Designing a minibinder against a DUF2203 family protein

The chemical problem at this site was to cover a surface where oily and charged groups lie side by side. The target, a DUF2203 family protein from a Planctomycetota bacterium, presents helices, strands and loops that mix nonpolar side chains with acids, bases and exposed backbone. Burying the former is generally rewarded, while burying the latter without partners is costly. All structures and outcomes here came from a prediction model, and real binding may differ.

Target sequence: MDDLNTTSEVLDVATARQRLTEVRPVVETIMHLAREARATDAQRAEAVRLGDRALENQLNSGLADKRTELQERIRELNRLGAILKDPMNGLIDFYTWAGGDMAFLCWRHGEDTIEYWHGLEDGYPGRRPVAELGEPS

Starting binder, 69 residues: MFSERARRFIAIFGDEFREELERLAALSDEERRELLRRYRERLRSGEASEEERRAYYRFFFLFSLLNNF

Predicted starting complex, target first:
Amino acid sequence: MDDLNTTSEVLDVATARQRLTEVRPVVETIMHLAREARATDAQRAEAVRLGDRALENQLNSGLADKRTELQERIRELNRLGAILKDPMNGLIDFYTWAGGDMAFLCWRHGEDTIEYWHGLEDGYPGRRPVAELGEPS
Amino acid sequence: MFSERARRFIAIFGDEFREELERLAALSDEERRELLRRYRERLRSGEASEEERRAYYRFFFLFSLLNNF
Repeated sequence: MDDLNTTSEVLDVATARQRLTEVRPVVETIMHLAREARATDAQRAEAVRLGDRALENQLNSGLADKRTELQERIRELNRLGAILKDPMNGLIDFYTWAGGDMAFLCWRHGEDTIEYWHGLEDGYPGRRPVAELGEPS
Repeated sequence: MFSERARRFIAIFGDEFREELERLAALSDEERRELLRRYRERLRSGEASEEERRAYYRFFFLFSLLNNF
């Protein structure tokens, strides 16, 4: 439990880009599982509302299995150095150094490669181009 | 109450994670930002042990969830 969605790796841009080849399919699997879990949970909530206990129990079991698989995929992602930030939109970060400070390299599913970074107090909306990391501070 | 994204992680990781997030949420915004500042400085200095770094990285993730971006 304590090891989920953590990493000890701090990567530069080049290394993070190389990792993306292995990371992308894991993120896609996570997105798929997260959407299925949401759909299953909605069906479970309806079964509860209708008093269908047999269906509720079946859906609870399926939901637990999906969540276990999600944990395993997140662990796989973390072994590659990525931190999951949004399972539905496929948003991940890698830890990096920006001018001697800790920051995040940011990637969202659908983007070709790592193009953006942001500080620890910023988020996806505050992303800046990685080209700026090469400039004097 | 926690954001939709934070609730998804709580559903995936379970009650221990929720309790951890709740403990951090009980601090004031000023207290959390002071922790962030302290942990960043400790990392910059190079003095943090591996165990300390892991704890700080986990804090950064939780901090990001509470600020909902």

Each candidate was made from the incumbent, the best design so far, and compared with it. Mutations are always in the binder, and target residues are marked as such.

The first candidate combined I12D and F60I. In helix 1, I12 had rested on target L70 and I74 and made a backbone hydrogen bond to target Q71; in helix 4, F60 had covered target Y95, M102 and L120. The pair was computed to be highly unfavorable. Neither new residue could be placed reliably. A carboxylate facing nonpolar side chains was a plausible cause, though the mutations were not separated.

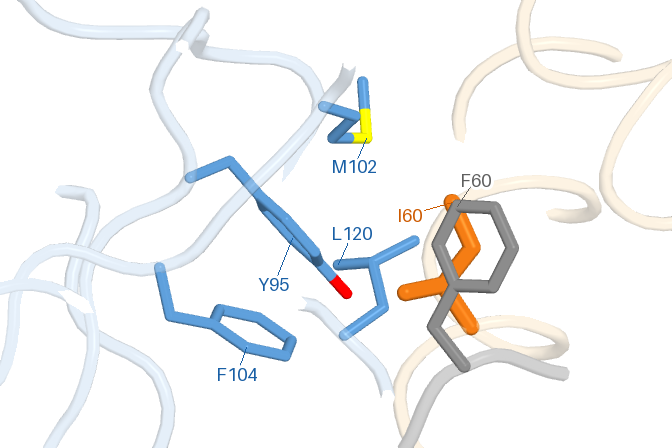
F60I near target Y95, M102, F104 and L120, with the old side chain gray, the new one orange and target residues blue. Here and below, any dashes link polar atoms that lie close in one sampled model; the discussion ignores those that don't recur across predictions.

I12V shortened the same isoleucine, while S64N replaced a helix 4 serine that grazed target K85. The result was a large predicted loss. V12 kept target L70 and Q71 but no longer reached I74, and N64 hydrogen-bonded to the target D122 backbone. Poorer nonpolar packing may have contributed.

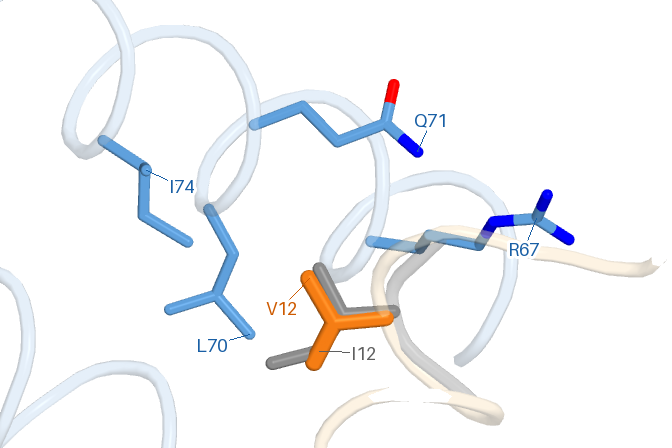
I12V beside target R67, L70, Q71 and I74.

F60I, at the ring on target Y95, M102 and L120, returned with E50Q, at a helix 4 glutamate just brushing target S8. The calculation disfavored them. Q50 found no stable partner, I60 traded target M102 for F104, and binder L36 lost target L120. Isoleucine probably covered this patch less well. The milder loss than in the first candidate suggested that I12D had carried its own cost.

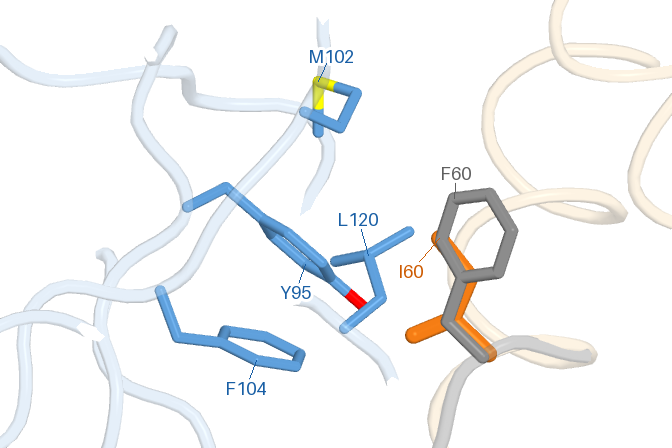
F60I among target Y95, M102, F104 and L120.

E16D altered a helix 2 residue that skimmed target M1, and R33L removed a helix 3 salt bridge to target E121. The predicted effect was neutral. D16 had no lasting contact, L33 hardly met E121, and binder R40 lost its bridge to target D101. Such salt bridges may be worth little when water competes for the charges.

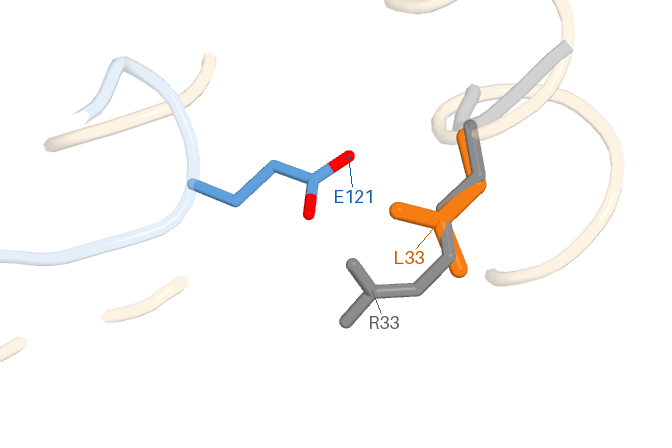
R33L next to target E121.

F9L and F60M replaced a helix 1 ring lying on target L84, K85 and P87, and the ring on target Y95, M102 and L120. This candidate was expected to be a much weaker binder. Neither replacement held a steady contact, and helix 3 lost several interactions, suggesting that the rings had helped seat the whole binder.

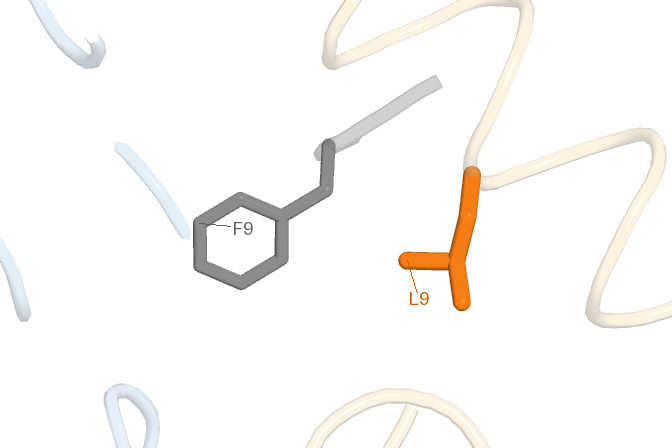
F9L, with the old binder laid onto the new pose and no target residue near enough to draw.

Next came I12L, at the contact with target L70, Q71 and I74, and R44Y, at a helix 3 arginine touching target G100 and paired with target D101. The calculation strongly disfavored them. L12 missed target I74. Y44 gave up the salt bridge but lay against target W97, D101 and M102, hydrogen-bonding to the M102 backbone, while binder R8 and L36 lost packing. Either new shape could have disturbed the fit.

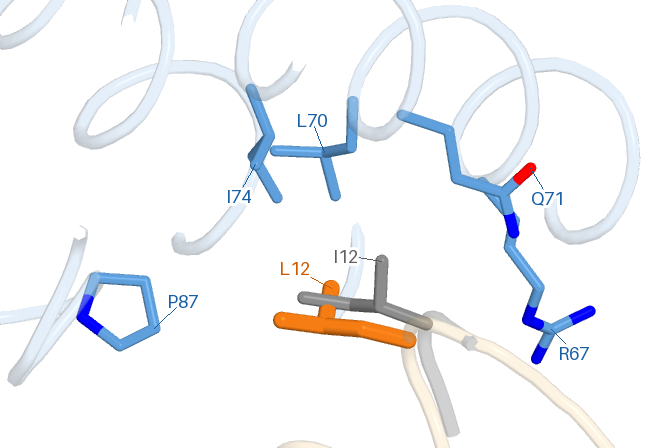
I12L with target R67, L70, Q71, I74 and P87.

F9V and F60K again replaced the rings on the target's L84 and Y95 patches, for a predicted loss. The binder adopted a different pose, with V9 lacking a steady partner and K60 hydrogen-bonded to the target D122 backbone. A small branched residue and a charged one were probably poor substitutes for broad nonpolar faces.

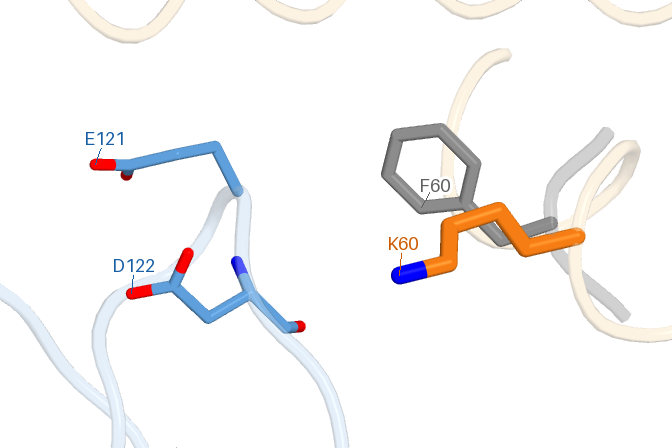
F60K near target E121 and D122, with the old binder laid onto the new pose.

I12H and F13W changed helix 1 neighbors that shared target I74, with F13 also touching target L4 and N5. They were computed to be very unfavorable. The binder docked differently, H12 hydrogen-bonding to target D12 and W13 lying on target V10, L11, D12 and W97. The original site perhaps could not accommodate the added polarity and bulk.

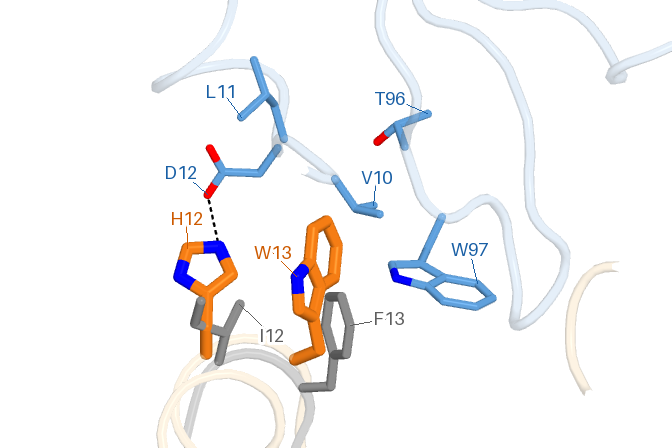
F13W and I12H near target V10, L11, D12, T96 and W97, with the old binder laid onto the new pose.

I12M, facing target L70 and I74, was paired with R58Y, at a helix 4 arginine hydrogen-bonded to the target L4 backbone. The calculation saw little difference. M12 kept target L70 and Q71 and exchanged I74 for P87; Y58 lay along target D3, L4 and T6. Losing I74 was thus not always costly: flexible methionine may have adapted, or Y58 may have compensated.

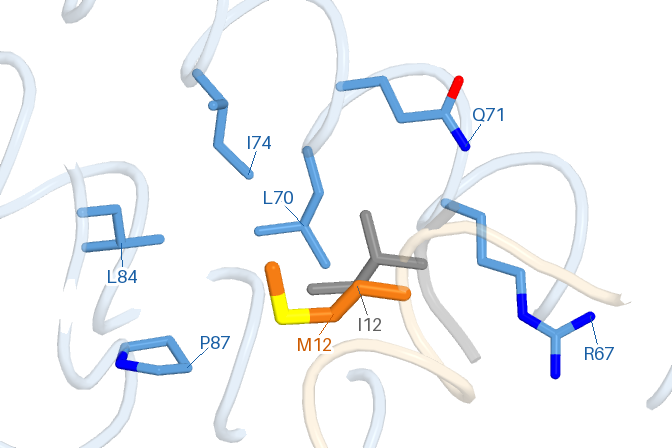
I12M among target R67, L70, Q71, I74, L84 and P87.

F9N replaced the ring on target L84, K85 and P87, and F61P a helix 4 ring on target N5 and K85. A large predicted loss followed. The pose shifted, N9 retained only target P87, P61 met target I83, and binder I12 left its usual partners. Both mutations removed aromatic surface, and proline may also have distorted the helix.

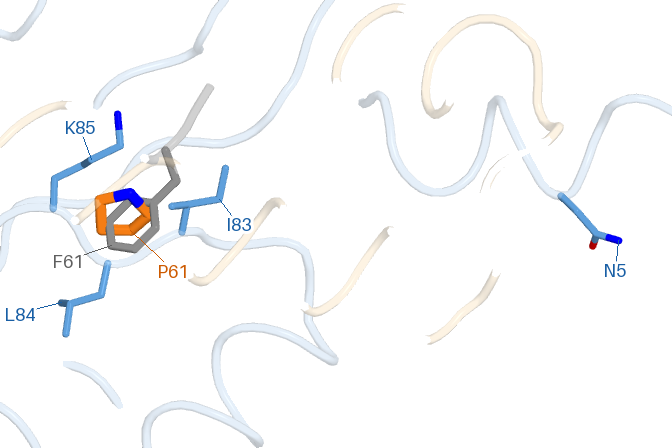
F61P near target N5, I83, L84 and K85.

R8L changed a helix 1 arginine that touched target M88 and sat near target R38, while F69Q changed the terminal residue lying on target D122 and G123. The pair was computed to be favorable and became the incumbent. L8 contacted target P87 and M88; Q69 kept the old partners and hydrogen-bonded to the target E121 backbone. Relief of repulsion between the arginines and a better match to a polar loop were both plausible reasons.

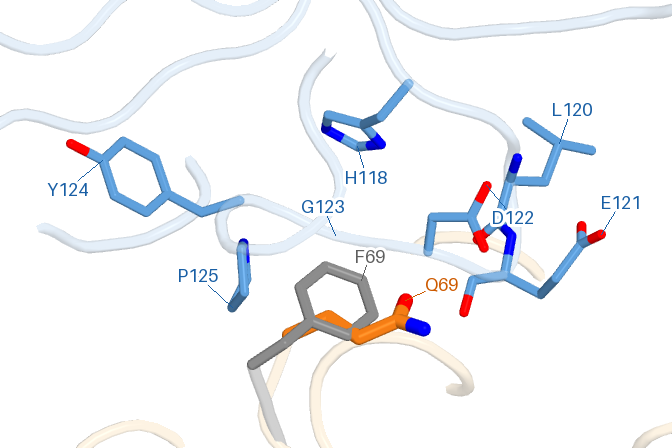
F69Q beside target H118, L120, E121, D122, G123, Y124 and P125.

With those mutations carried forward, M1G altered a residue with no regular target contact, and R44K the salt bridge to target D101. The prediction was essentially unchanged. G1 stayed unengaged, while K44 preserved the bridge and touched target G100, so either positive side chain appeared to serve.

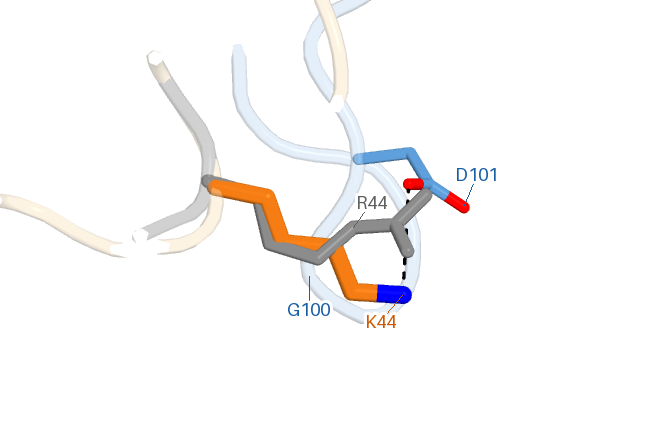
R44K beside target G100 and D101.

F9W enlarged the ring on target L84, K85 and P87, and Y57S shrank a helix 4 tyrosine spanning target T7, S8, Y95 and M102. Together they were strongly disfavored by the calculation. W9 reached target I74 but left K85, and binder I12 lost I74. S57 hydrogen-bonded to target Y95 and the T7 backbone. Tryptophan may have crowded its neighbors, but this candidate alone could not assign the cost.

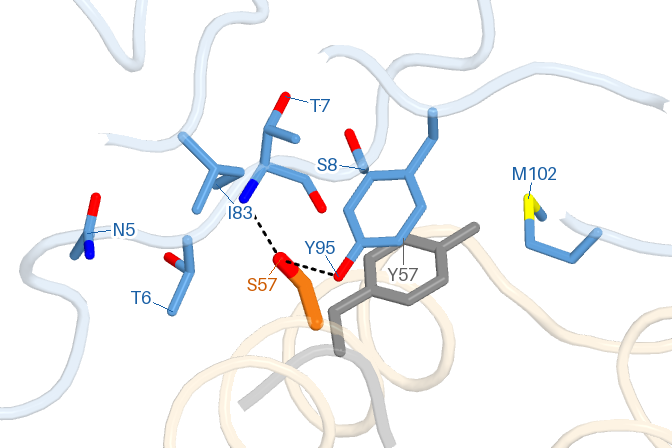
Y57S among target N5, T6, T7, S8, I83, Y95 and M102.

L8W replaced the leucine on target P87 and M88, and Q69N shortened the glutamine on the target's E121 to G123 loop. There was no clear predicted gain or loss. W8 spread over target A34, L70, I74, L84 and P87, but binder I12 lost I74 and N69 only grazed target G123. Gains and losses may have cancelled.

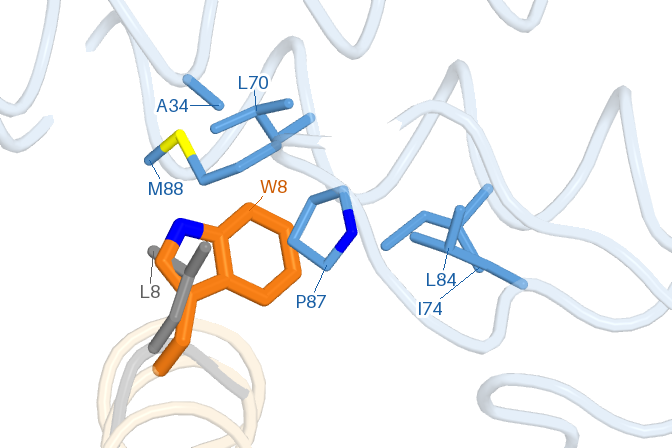
L8W among target A34, L70, I74, L84, P87 and M88.

F13Y added a hydroxyl to the ring on target L4, N5 and I74, and Y57F removed one from the ring on target T7, S8, Y95 and M102. The computed outcome was about level. Y13 swapped target I74 for Q71, while F57 kept its partners and its backbone hydrogen bond to target Y95, and added V10. Neither hydroxyl seemed decisive.

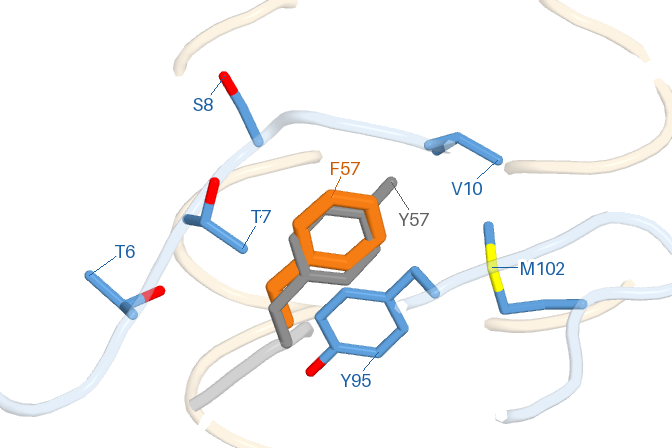
Y57F with target T6, T7, S8, V10, Y95 and M102.

L8M, at the leucine on target P87 and M88, was combined with Y57S, at the tyrosine spanning target T7, S8, Y95 and M102. This candidate was expected to be a stronger binder and became the incumbent. M8 touched only target M88. S57 nestled against target T6 and Y95, hydrogen-bonding to Y95 and the T7 backbone. Binder L43 now reached target M102, and binder E50 hydrogen-bonded to target S8. The small serine may have allowed a closer approach, although L8M could share the credit. This also pointed to F9W as the likelier cause of the earlier loss with Y57S.

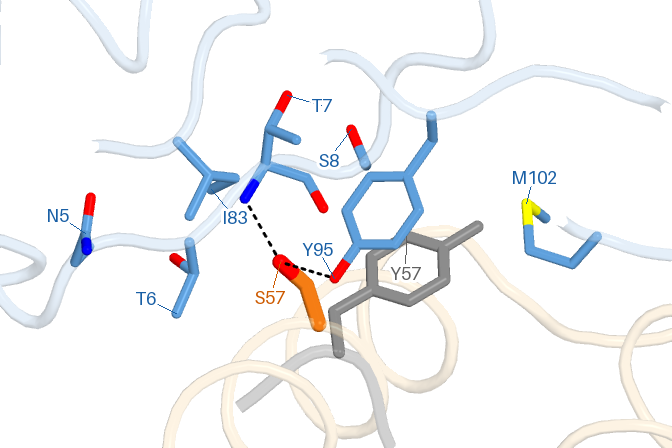
Y57S with target N5, T6, T7, S8, I83, Y95 and M102.

From that design, S57Y replaced the serine bonded to target T7 and Y95, and F60M the ring on target Y95 and L120. The predicted loss was large. Y57 regained its packing but made no hydrogen bonds, M60 held only target L120, and binder E50 left target S8. Since earlier incumbents had carried Y57, losing the F60 ring probably explained much of the drop.

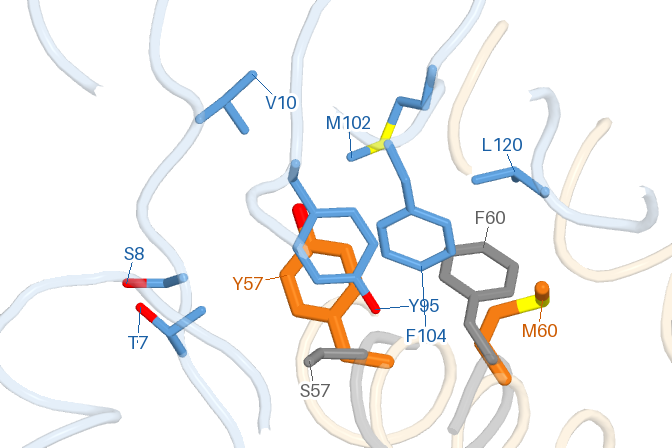
S57Y and F60M near target T7, S8, V10, Y95, M102, F104 and L120.

L43I altered the helix 3 contact with target M102, and F61L the ring on target N5 and K85. The calculation had no real preference. I43 added target W97, L61 kept only K85, and binder S57 lost some of its contacts. Both positions seemed to tolerate these nonpolar substitutes.

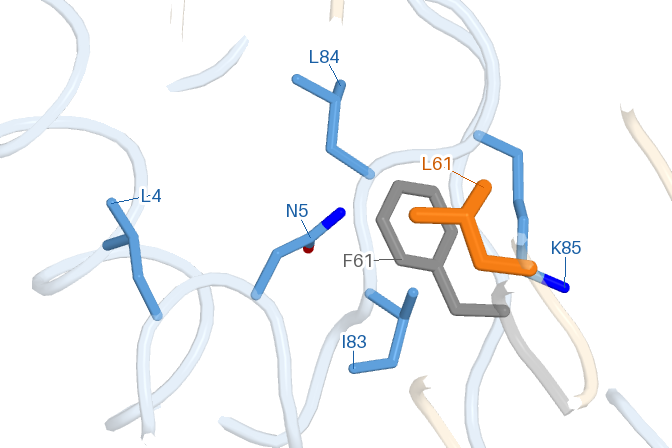
F61L near target L4, N5, I83, L84 and K85.

F13L replaced a residue that lay on target N5 and I74 and made a backbone hydrogen bond to target R67, while F60T replaced the ring on target Y95 and L120. They were computed to be unfavorable. L13 touched only target L4, and T60 hydrogen-bonded to target Y95. That bond apparently did not repay the lost aromatic packing.

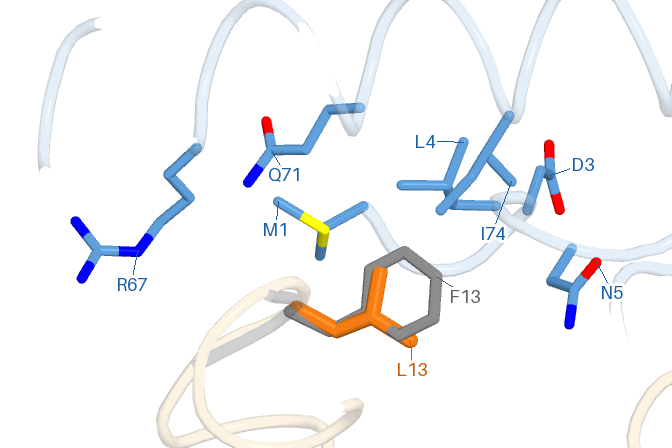
F13L near target M1, D3, L4, N5, R67, Q71 and I74.

The best design overall was the one made by L8M and Y57S. It differed from the start by R8M, Y57S and F69Q, was expected to be a stronger binder, and had a confidently predicted interface.

Final sequence: MFSERARMFIAIFGDEFREELERLAALSDEERRELLRRYRERLRSGEASEEERRAYSRFFFLFSLLNNQ

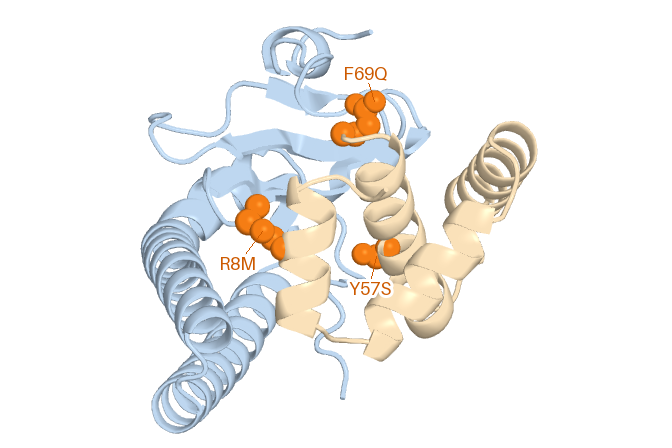
The final complex, with the target pale blue, the binder pale orange and side chains that differ from the start as orange spheres.

Although mutations always came in pairs, the predictions consistently favored a nonpolar core: F9 on target L84, K85 and P87, F60 on target Y95 and L120, and I12 on target L70 and I74. Every candidate replacing F9 or F60 was disfavored, and methionine was the only substitute at position 12 in a candidate that held level. Phenylalanine or tyrosine suited position 13, beside target N5.

Around that core, the predictions favored an uncharged, nonpolar residue at position 8 near target R38 and M88, a small hydrogen-bonding serine at 57 against target T7 and Y95, and a polar amide at 69. Arginine or lysine served at 44 opposite target D101, and positions 43 and 61 accepted modest nonpolar changes. They argued against charged or polar groups in the core, shrinking or enlarging F9, proline within helix 4, and trading an anchoring ring for a hydrogen bond.